The target is 16S rRNA (guanine(966)-N(2))-methyltransferase RsmD from Candidatus Manganitrophaceae.

Target sequence: MRIVSGALKGRKLYAPPGLDVRPTSNKVKQALFNILSDRIQEASFLDLYAGIGSVGIEALSRGAGEVTFIEKSKRHIQYLKKNLSIASFDDHFRILCMEAVQFLRKKEAARPFDFVFVDPPYEGEEIEKTLPLLGEGDMIADNGWVIVQHFHKKVFSEAFGRLHFLKKYKYGETILSFYGKS

Starting nanobody, numbered sequentially along the chain: QVQLVESGGGLVQAGGSLRLSCAASRRIKNSYTMAWFRQAPGKEREFVAKIRWSRGTTTYGDSVKGRFTISRDKGKNTVYLQMDSLKPEDTAVYYCAAGFGGLGYTSPRDYEYWGQGTQVTVSS

Structure prediction before any mutation:
């Protein structure tokens, strides 16, 4: 797996052996950041289920101002740290070892996120817990997007509190669904 | 695994000074932030100061700004807290902490390694 574009283009990412979950493909990652385009520049980006950091590190590489990585697995965090150690973005990221739902329930005196990426390993249960929390609070900037990567046969609500479905893009069996604030 | 050991605490009169040291058991890598927190009896841990290991950039809590100085010596693998113009309200157990990254890092939950603490008591 490699960084597709930006300051770290071509950089190989470390991953745990014996993967039982496919990481975000370079095709899907390229498509995501093509859609975000120059809006990623200086943006505040939340990688809510960070894993080894593939998506959040791509955001850093393409000029995101701030990336928050949320990941509950200490094993995955060791790879995330290793992948971030090959980059000079120390002041532009934070890593929190905690569950996504726990993070969303604790109010932070922090800048709202311009983008939130949601790609959990058990997509149905976690997405149904996290999207309502994102829709209830002030975590999302007024022009911000919540982007959900999910299996194409999964169906989710058109709205979660203040979040409303905007658009979706299909890439084989994978969908990127976009939600914004009304 | 990083072990952090604080030293330099003690009893001092108001207006006095102390210097705390925090020695790390392994070489601290450039992506780390080092910090001091303090905990007075019955209170939660309070952010005191942090320093980026790579660049030496510092940030201070409002209650200590202008009186305390955090610094590091990469060669000695050690972080220091110089505490000047001490007040009775500075009385606390002072903890050294280490966390990977640099954005924010003013909350205890941002830090994965902690020392056992050293007592600072400031008398009138």

Nothing here is measured in a laboratory: all structures and outcomes are computer predictions.

## Design 1

How does p.Ser31Ile + p.Arg55Glu affect predicted affinity? The binder's Ser31 (CDR1) hydrogen-bonds to target Asp90, and its Arg55 (CDR2) forms a salt bridge with target Asp91.

Result: Predicted affinity falls sharply, and no reliable complex emerges. Isoleucine lacks serine's hydroxyl, and glutamate would bring negative charge to an acidic loop. Either could be responsible. The starting nanobody remains the working design.

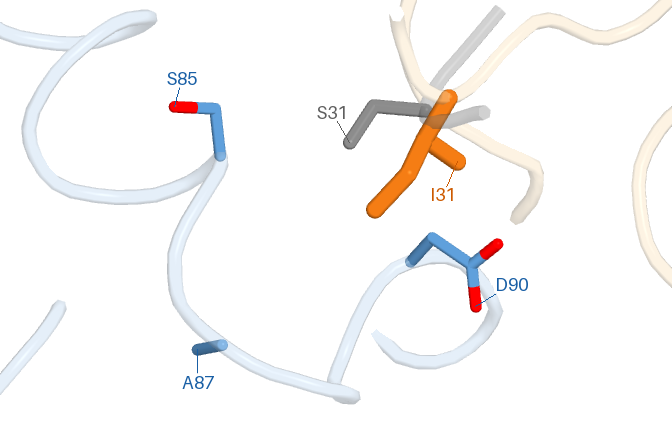
The new orange side chain of p.Ser31Ile and the old gray one appear beside target Ser85, Ala87 and Asp90 in blue. Throughout, dashed lines are the polar contacts of just the one model drawn; the text goes by what most predictions agree on, which may be fewer bonds.

## Design 2

What consequence does p.Gly101Val + p.Gly102Asp have for modelled binding? In CDR3, Gly101 grazes target Asp90 and Phe93, while Gly102 makes backbone-to-backbone hydrogen bonds with both.

Result: Modelled binding becomes much weaker, with no dependable placement. Such a close backbone approach may leave little room for side chains, and aspartate could also repel the target's acidic loop.

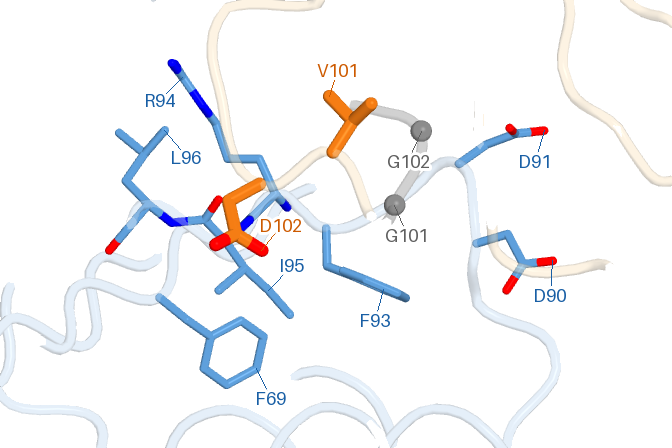
Substitutions p.Gly101Val + p.Gly102Asp are overlaid on the earlier pose near target Asp90, Asp91 and Phe93.

## Design 3

What is p.Leu103Asn + p.Tyr105Val expected to do to target engagement? In CDR3, Leu103 rests against target Glu66, His92, Phe93 and Arg94, pairing backbones with Phe93. Tyr105 lies against target Arg94 and hydrogen-bonds to the Ile95 backbone.

Result: Engagement is predicted to be far weaker, and the pose is uncertain. Polar asparagine and short valine probably cover this target strand less well than leucine and an aromatic ring.

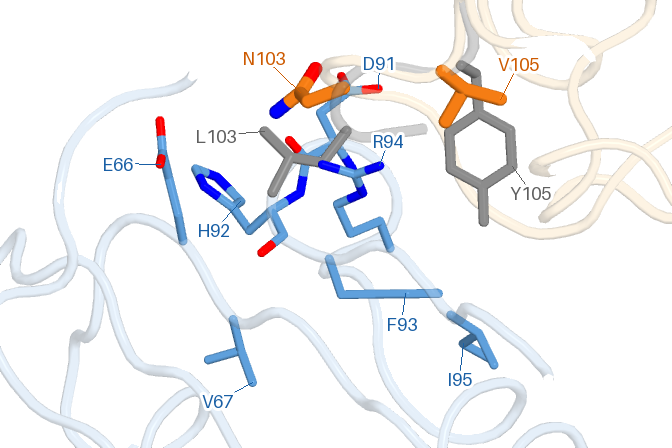
Substitutions p.Leu103Asn + p.Tyr105Val are superimposed on the earlier pose beside target Glu66, Phe93 and Arg94.

## Design 4

Is the p.Ser31Arg + p.Arg109Tyr variant predicted to bind more tightly than the working design? Ser31 hydrogen-bonds to target Asp90. Arg109, in CDR3, touches target Leu96 and Phe103 and pairs with Glu108, despite the like charge of nearby Lys106.

Result: No, the prediction is much looser binding, without a trustworthy pose. Tyrosine cannot keep the salt bridge, and arginine may be too bulky at binder position 31.

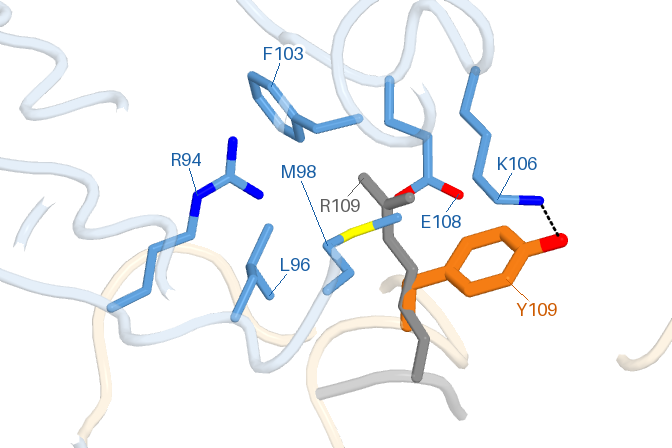
Substitution p.Arg109Tyr is shown with target Leu96, Phe103, Lys106 and Glu108.

## Design 5

Suppose p.Arg52His + p.Phe100Tyr were present: would the nanobody be expected to become a poorer binder? Arg52, in CDR2, forms salt bridges with target Asp90 and Asp91. Phe100, in CDR3, nestles against target Lys81, Phe93 and Ile95.

Result: Yes, a far poorer one is predicted, and its position is unresolved. Histidine is mostly uncharged and may fit awkwardly, while tyrosine would push a hydroxyl toward a largely nonpolar patch.

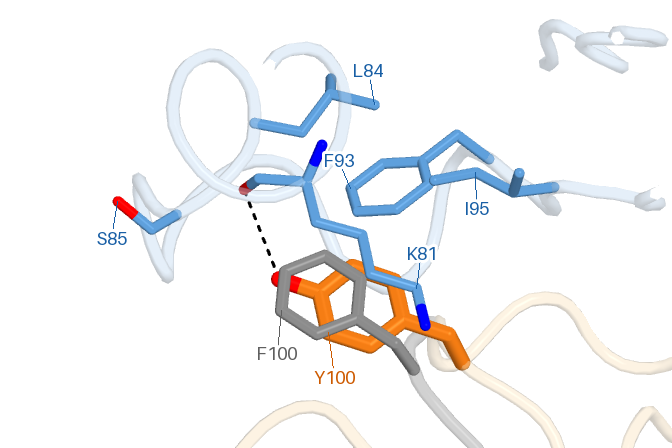
Substitution p.Phe100Tyr appears among target Lys81, Leu84, Phe93 and Ile95.

## Design 6

What, if anything, would you expect p.Gly102Lys + p.Glu112Trp to do to binding strength? Gly102 bonds to the backbones of target Asp90 and Phe93, and Glu112, in CDR3, pairs with target Lys81.

Result: It is expected to weaken binding greatly, leaving no credible pose. Lysine might seem suited to the nearby aspartates, but could crowd the backbone contact. Tryptophan also gives up a charge pair.

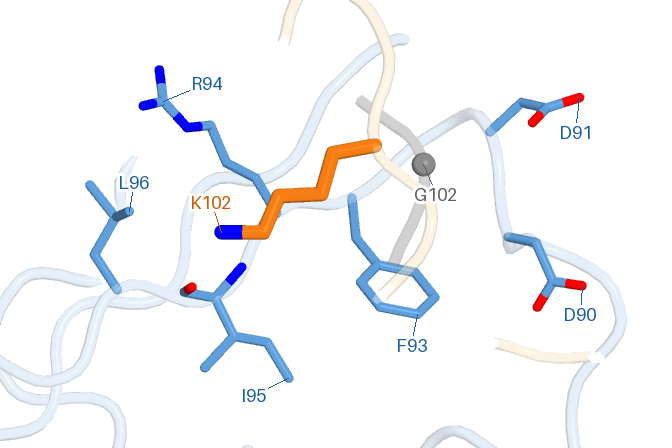
Substitution p.Gly102Lys is placed on the earlier pose near target Asp90, Asp91 and Phe93.

## Design 7

How does p.Arg52His + p.Phe100Gln affect computed affinity? Arg52 pairs with target Asp90 and Asp91, while Phe100 contacts target Lys81, Phe93 and Ile95.

Result: Computed affinity drops steeply, with no settled arrangement. Glutamine is probably a poor substitute for a hydrophobic ring. However, this design shares His52 with design 5, so neither isolates the effect of position 100.

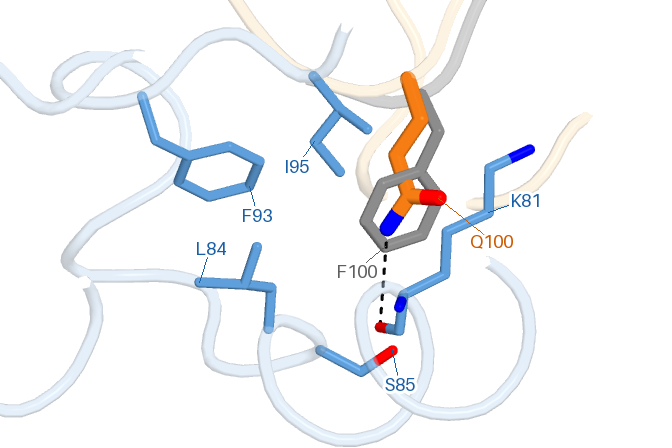
Substitution p.Phe100Gln is drawn with target Lys81, Phe93 and Ile95.

## Design 8

What consequence does p.Phe100Leu + p.Tyr105Lys have for predicted binding? Phe100 sits against target Lys81, Phe93 and Ile95. Tyr105 contacts target Arg94 and the Ile95 backbone.

Result: Predicted binding becomes far weaker, and the complex is unreliable. Leucine stays hydrophobic but loses the flat ring, and lysine would put positive charge beside target Arg94. Either may matter.

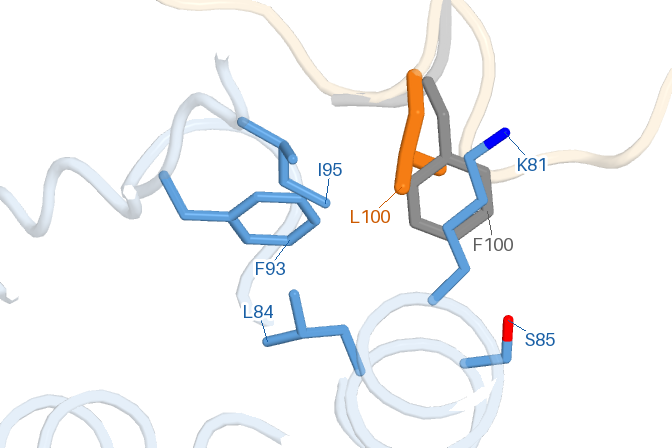
Substitution p.Phe100Leu is overlaid on the earlier pose beside target Leu84, Phe93 and Ile95.

## Design 9

What is p.Arg52Gly + p.Ser54Gly expected to do to target engagement? In CDR2, Arg52 forms salt bridges with target Asp90 and Asp91, and Ser54 only brushes Asp90.

Result: Engagement is predicted to be stronger, and this becomes the working design. Gly52 makes scant contact with target Asp90, but the backbones of Gly54 and Arg55 now hydrogen-bond to it. Ser31 switches from Asp90 to the backbones of target Leu84 and Ala87. Leu103 loses contact with target His92, and Tyr105 loses its bond to Ile95.

The glycines may let CDR2 settle around the target loop in a way that outweighs the lost salt bridges. Their separate contributions are unknown.

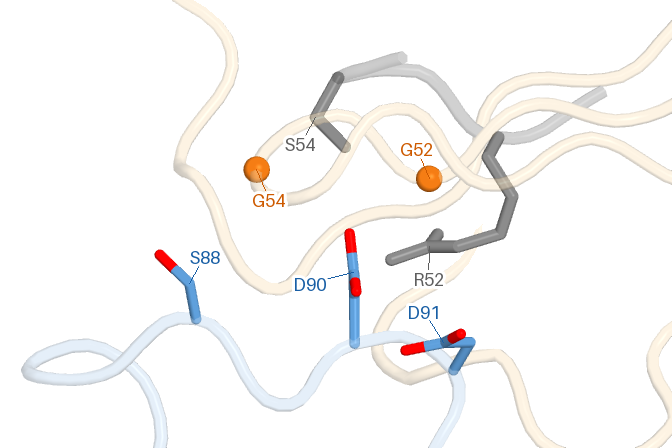
Substitutions p.Arg52Gly + p.Ser54Gly are shown beside target Ser88, Asp90 and Asp91.

## Design 10

Is the p.Phe100Leu + p.Gly101Glu variant expected to bind more tightly than the working design? Phe100 now touches target Leu84 as well as Lys81, Phe93 and Ile95. Gly101 skims target Asp90 and Phe93.

Result: No, it is modelled as binding much less tightly, in no well-defined pose. Leucine may underfill the patch, and glutamate would add bulk and negative charge near target Asp90.

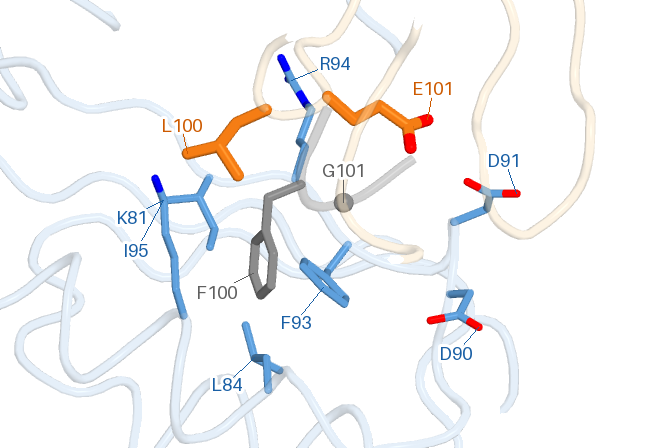
Substitutions p.Phe100Leu + p.Gly101Glu appear with target Leu84, Asp90 and Phe93.

## Design 11

Suppose p.Thr57His + p.Gly102Met were present: would the nanobody be predicted to become a poorer binder? Thr57, in CDR2, rests on and hydrogen-bonds to target Asp91. Gly102 bonds to the backbones of target Asp90 and Phe93.

Result: Yes, a much poorer one is expected, with uncertain placement. Methionine is neutral, which suggests that size is a problem at position 102, although histidine may also disrupt the Asp91 contact.

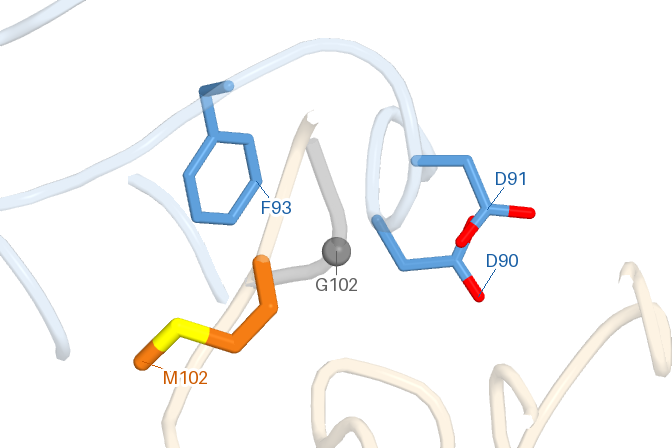
Substitution p.Gly102Met is drawn near target Asp90, Asp91 and Phe93.

## Design 12

What would you expect p.Gly102Leu + p.Asp110Tyr to do to binding strength? Gly102 hydrogen-bonds to the target backbone at Asp90 and Phe93, and Asp110, in CDR3, forms a salt bridge with target Arg94.

Result: It should weaken binding greatly, according to a prediction that yields no firm pose. Tyrosine removes the charge pair. Acidic, basic and nonpolar replacements of Gly102 all accompany large losses, consistent with crowding, though none is tested alone.

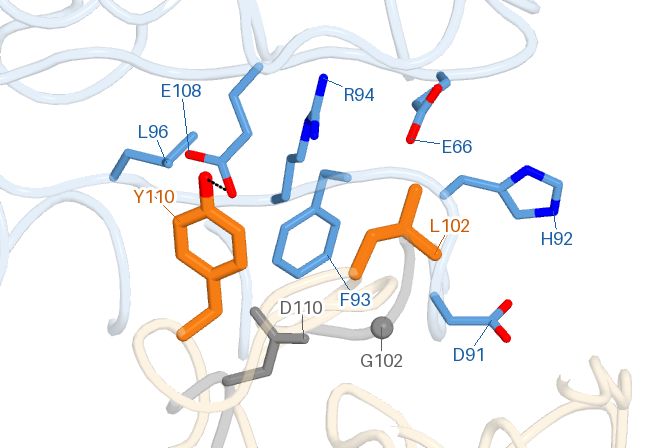
Substitutions p.Gly102Leu + p.Asp110Tyr are shown with target Asp91, Phe93 and Arg94.

## Design 13

How does p.Arg55His + p.Tyr105Trp affect modelled affinity? Arg55 lies against target Ser88, Asp90 and His92, hydrogen-bonding to His92 and, through its own backbone, to Asp90. Tyr105 leans on target Arg94.

Result: Predicted affinity decreases, so the working design stands. His55 keeps the backbone bond and adds hydrogen bonds to target Asp90 and the Ser88 backbone, but loses His92. Trp105 hardly reaches target Arg94. The Thr57 hydrogen bond to target Asp91 and the Asp110 salt bridge to Arg94 also disappear. These losses plausibly outweigh the new bonds.

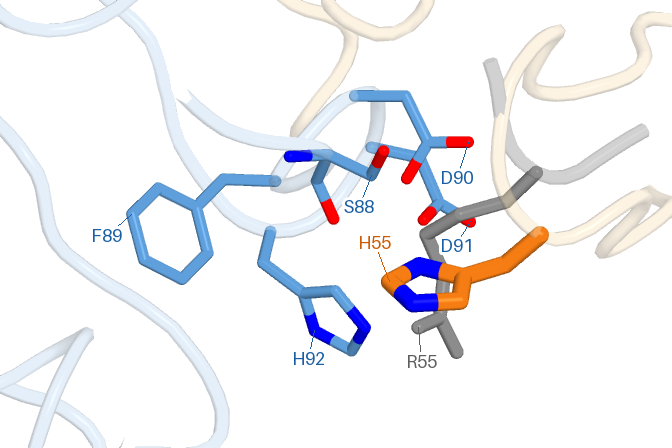
Substitution p.Arg55His appears beside target Ser88, Asp90 and His92.

## Design 14

What consequence does p.Asn30Ser + p.Ser31Asn have for computed binding? In CDR1, Asn30 lightly touches target Ser88 and Asp90. Ser31 contacts target Phe93 and hydrogen-bonds to the backbones of Leu84 and Ala87.

Result: Predicted binding becomes much stronger, making this the working design. Ser30 hydrogen-bonds to target Ser88 and Asp90. Asn31 keeps the earlier contacts and adds bonds to the backbones of target Phe89 and Asp90. Meanwhile, Arg55 loses its hydrogen bonds to target Asp90 and His92, and Thr57 no longer rests on Asp91.

Asparagine's amide can both donate and accept hydrogen bonds, which probably suits the exposed loop backbone, while the smaller serine fits alongside. The gain belongs to the pair.

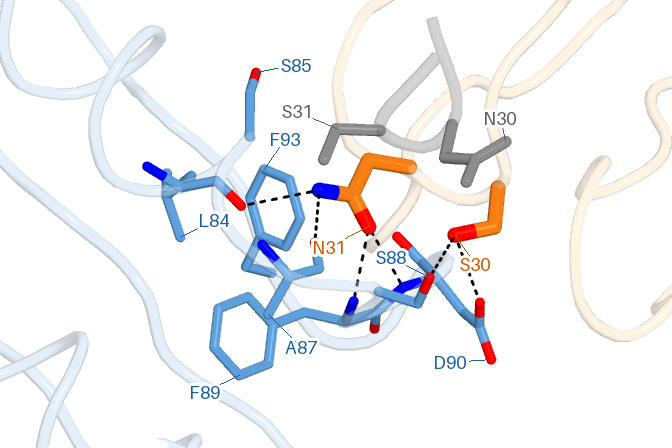
Substitutions p.Asn30Ser + p.Ser31Asn are shown with target Leu84, Ala87, Ser88, Phe89 and Asp90.

## Design 15

What is p.Gly54Lys + p.Leu103Asn expected to do to target engagement? Gly54 now just grazes target Asp90. Leu103 covers target Glu66, Phe93 and Arg94 and pairs backbones with Phe93.

Result: Far weaker engagement is predicted, with no convincing pose. Lysine may undo the fit that glycine allows in CDR2. Asn103 also features in design 3, suggesting that this position prefers a hydrophobic side chain.

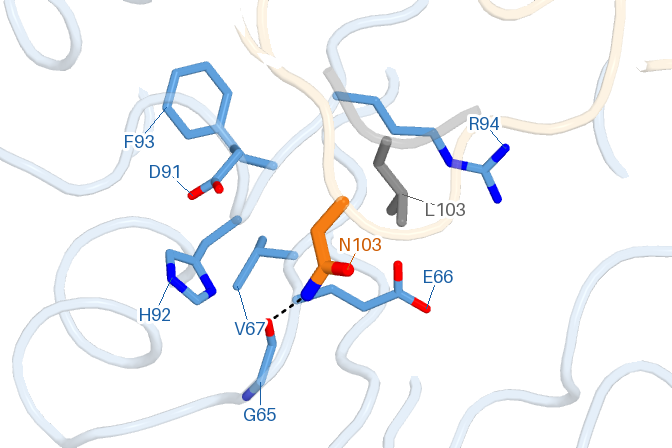
Substitution p.Leu103Asn is drawn beside target Glu66, His92, Phe93 and Arg94.

## Design 16

Is the p.Phe100Arg + p.Arg109Gln variant predicted to bind more tightly than the working design? Phe100 contacts target Lys81, Leu84, Phe93 and Ile95. Arg109 pairs with target Glu108, close to the positive Arg94 and Lys106.

Result: No, computed binding is much looser and the pose is doubtful. Arg100 would bring charge into a hydrophobic patch beside target Lys81. Gln109 might ease repulsion but sacrifices the salt bridge.

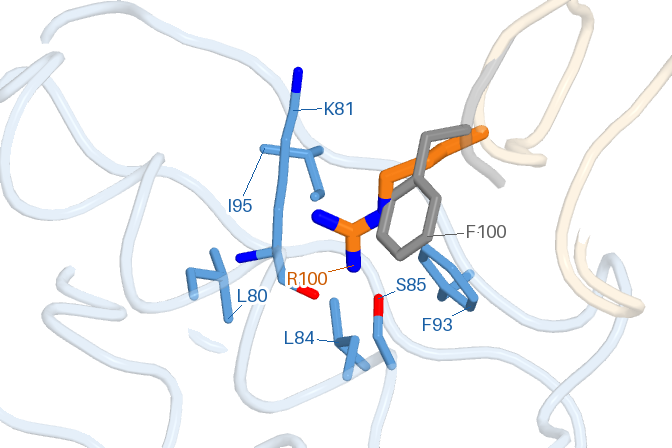
Substitution p.Phe100Arg is superimposed on the earlier pose among target Lys81, Leu84, Phe93 and Ile95.

## What the target wants

Design 14 is the best overall, carrying p.Asn30Ser + p.Ser31Asn + p.Arg52Gly + p.Ser54Gly. It is predicted to bind far better than the starting nanobody, with a confidently modelled interface.

Final sequence: QVQLVESGGGLVQAGGSLRLSCAASRRIKSNYTMAWFRQAPGKEREFVAKIGWGRGTTTYGDSVKGRFTISRDKGKNTVYLQMDSLKPEDTAVYYCAAGFGGLGYTSPRDYEYWGQGTQVTVSS

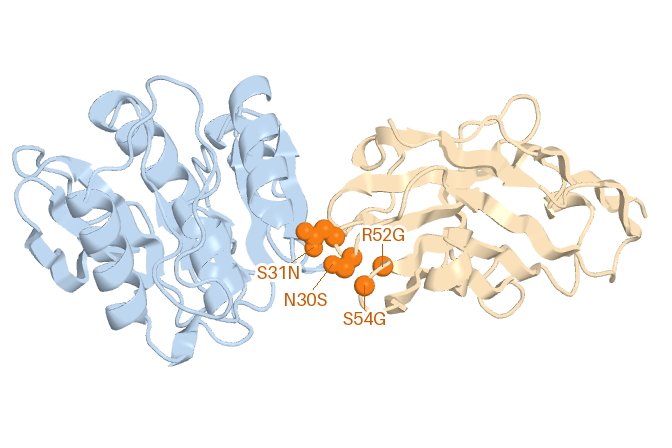
The final complex shows the target in pale blue, the binder in pale orange and the substituted side chains as orange spheres.

Around the target loop containing Asp90, the predictions favor compact polar side chains and flexibility: Ser30 and Asn31 for hydrogen bonds, and glycines at binder positions 52 and 54. Arg55 supplies a positive partner for target Asp91.

Along the target strand containing Phe93, they favor keeping CDR3 intact. Phe100 offers a nonpolar ring to target Leu84, Phe93 and Ile95. Gly101 and Gly102 leave room for a close approach, Gly102 and hydrophobic Leu103 pair backbones with Phe93, and Tyr105 lies against target Arg94. The binder's Arg109, Asp110 and Glu112 complement target Glu108, Arg94 and Lys81, respectively.

The predictions argue against side chains at binder positions 101 and 102, acidic residues facing target Asp90 and Asp91, replacing Phe100, making position 103 polar, and removing the CDR3 salt bridges. Because every design changes two residues at once, each single-position preference remains an inference.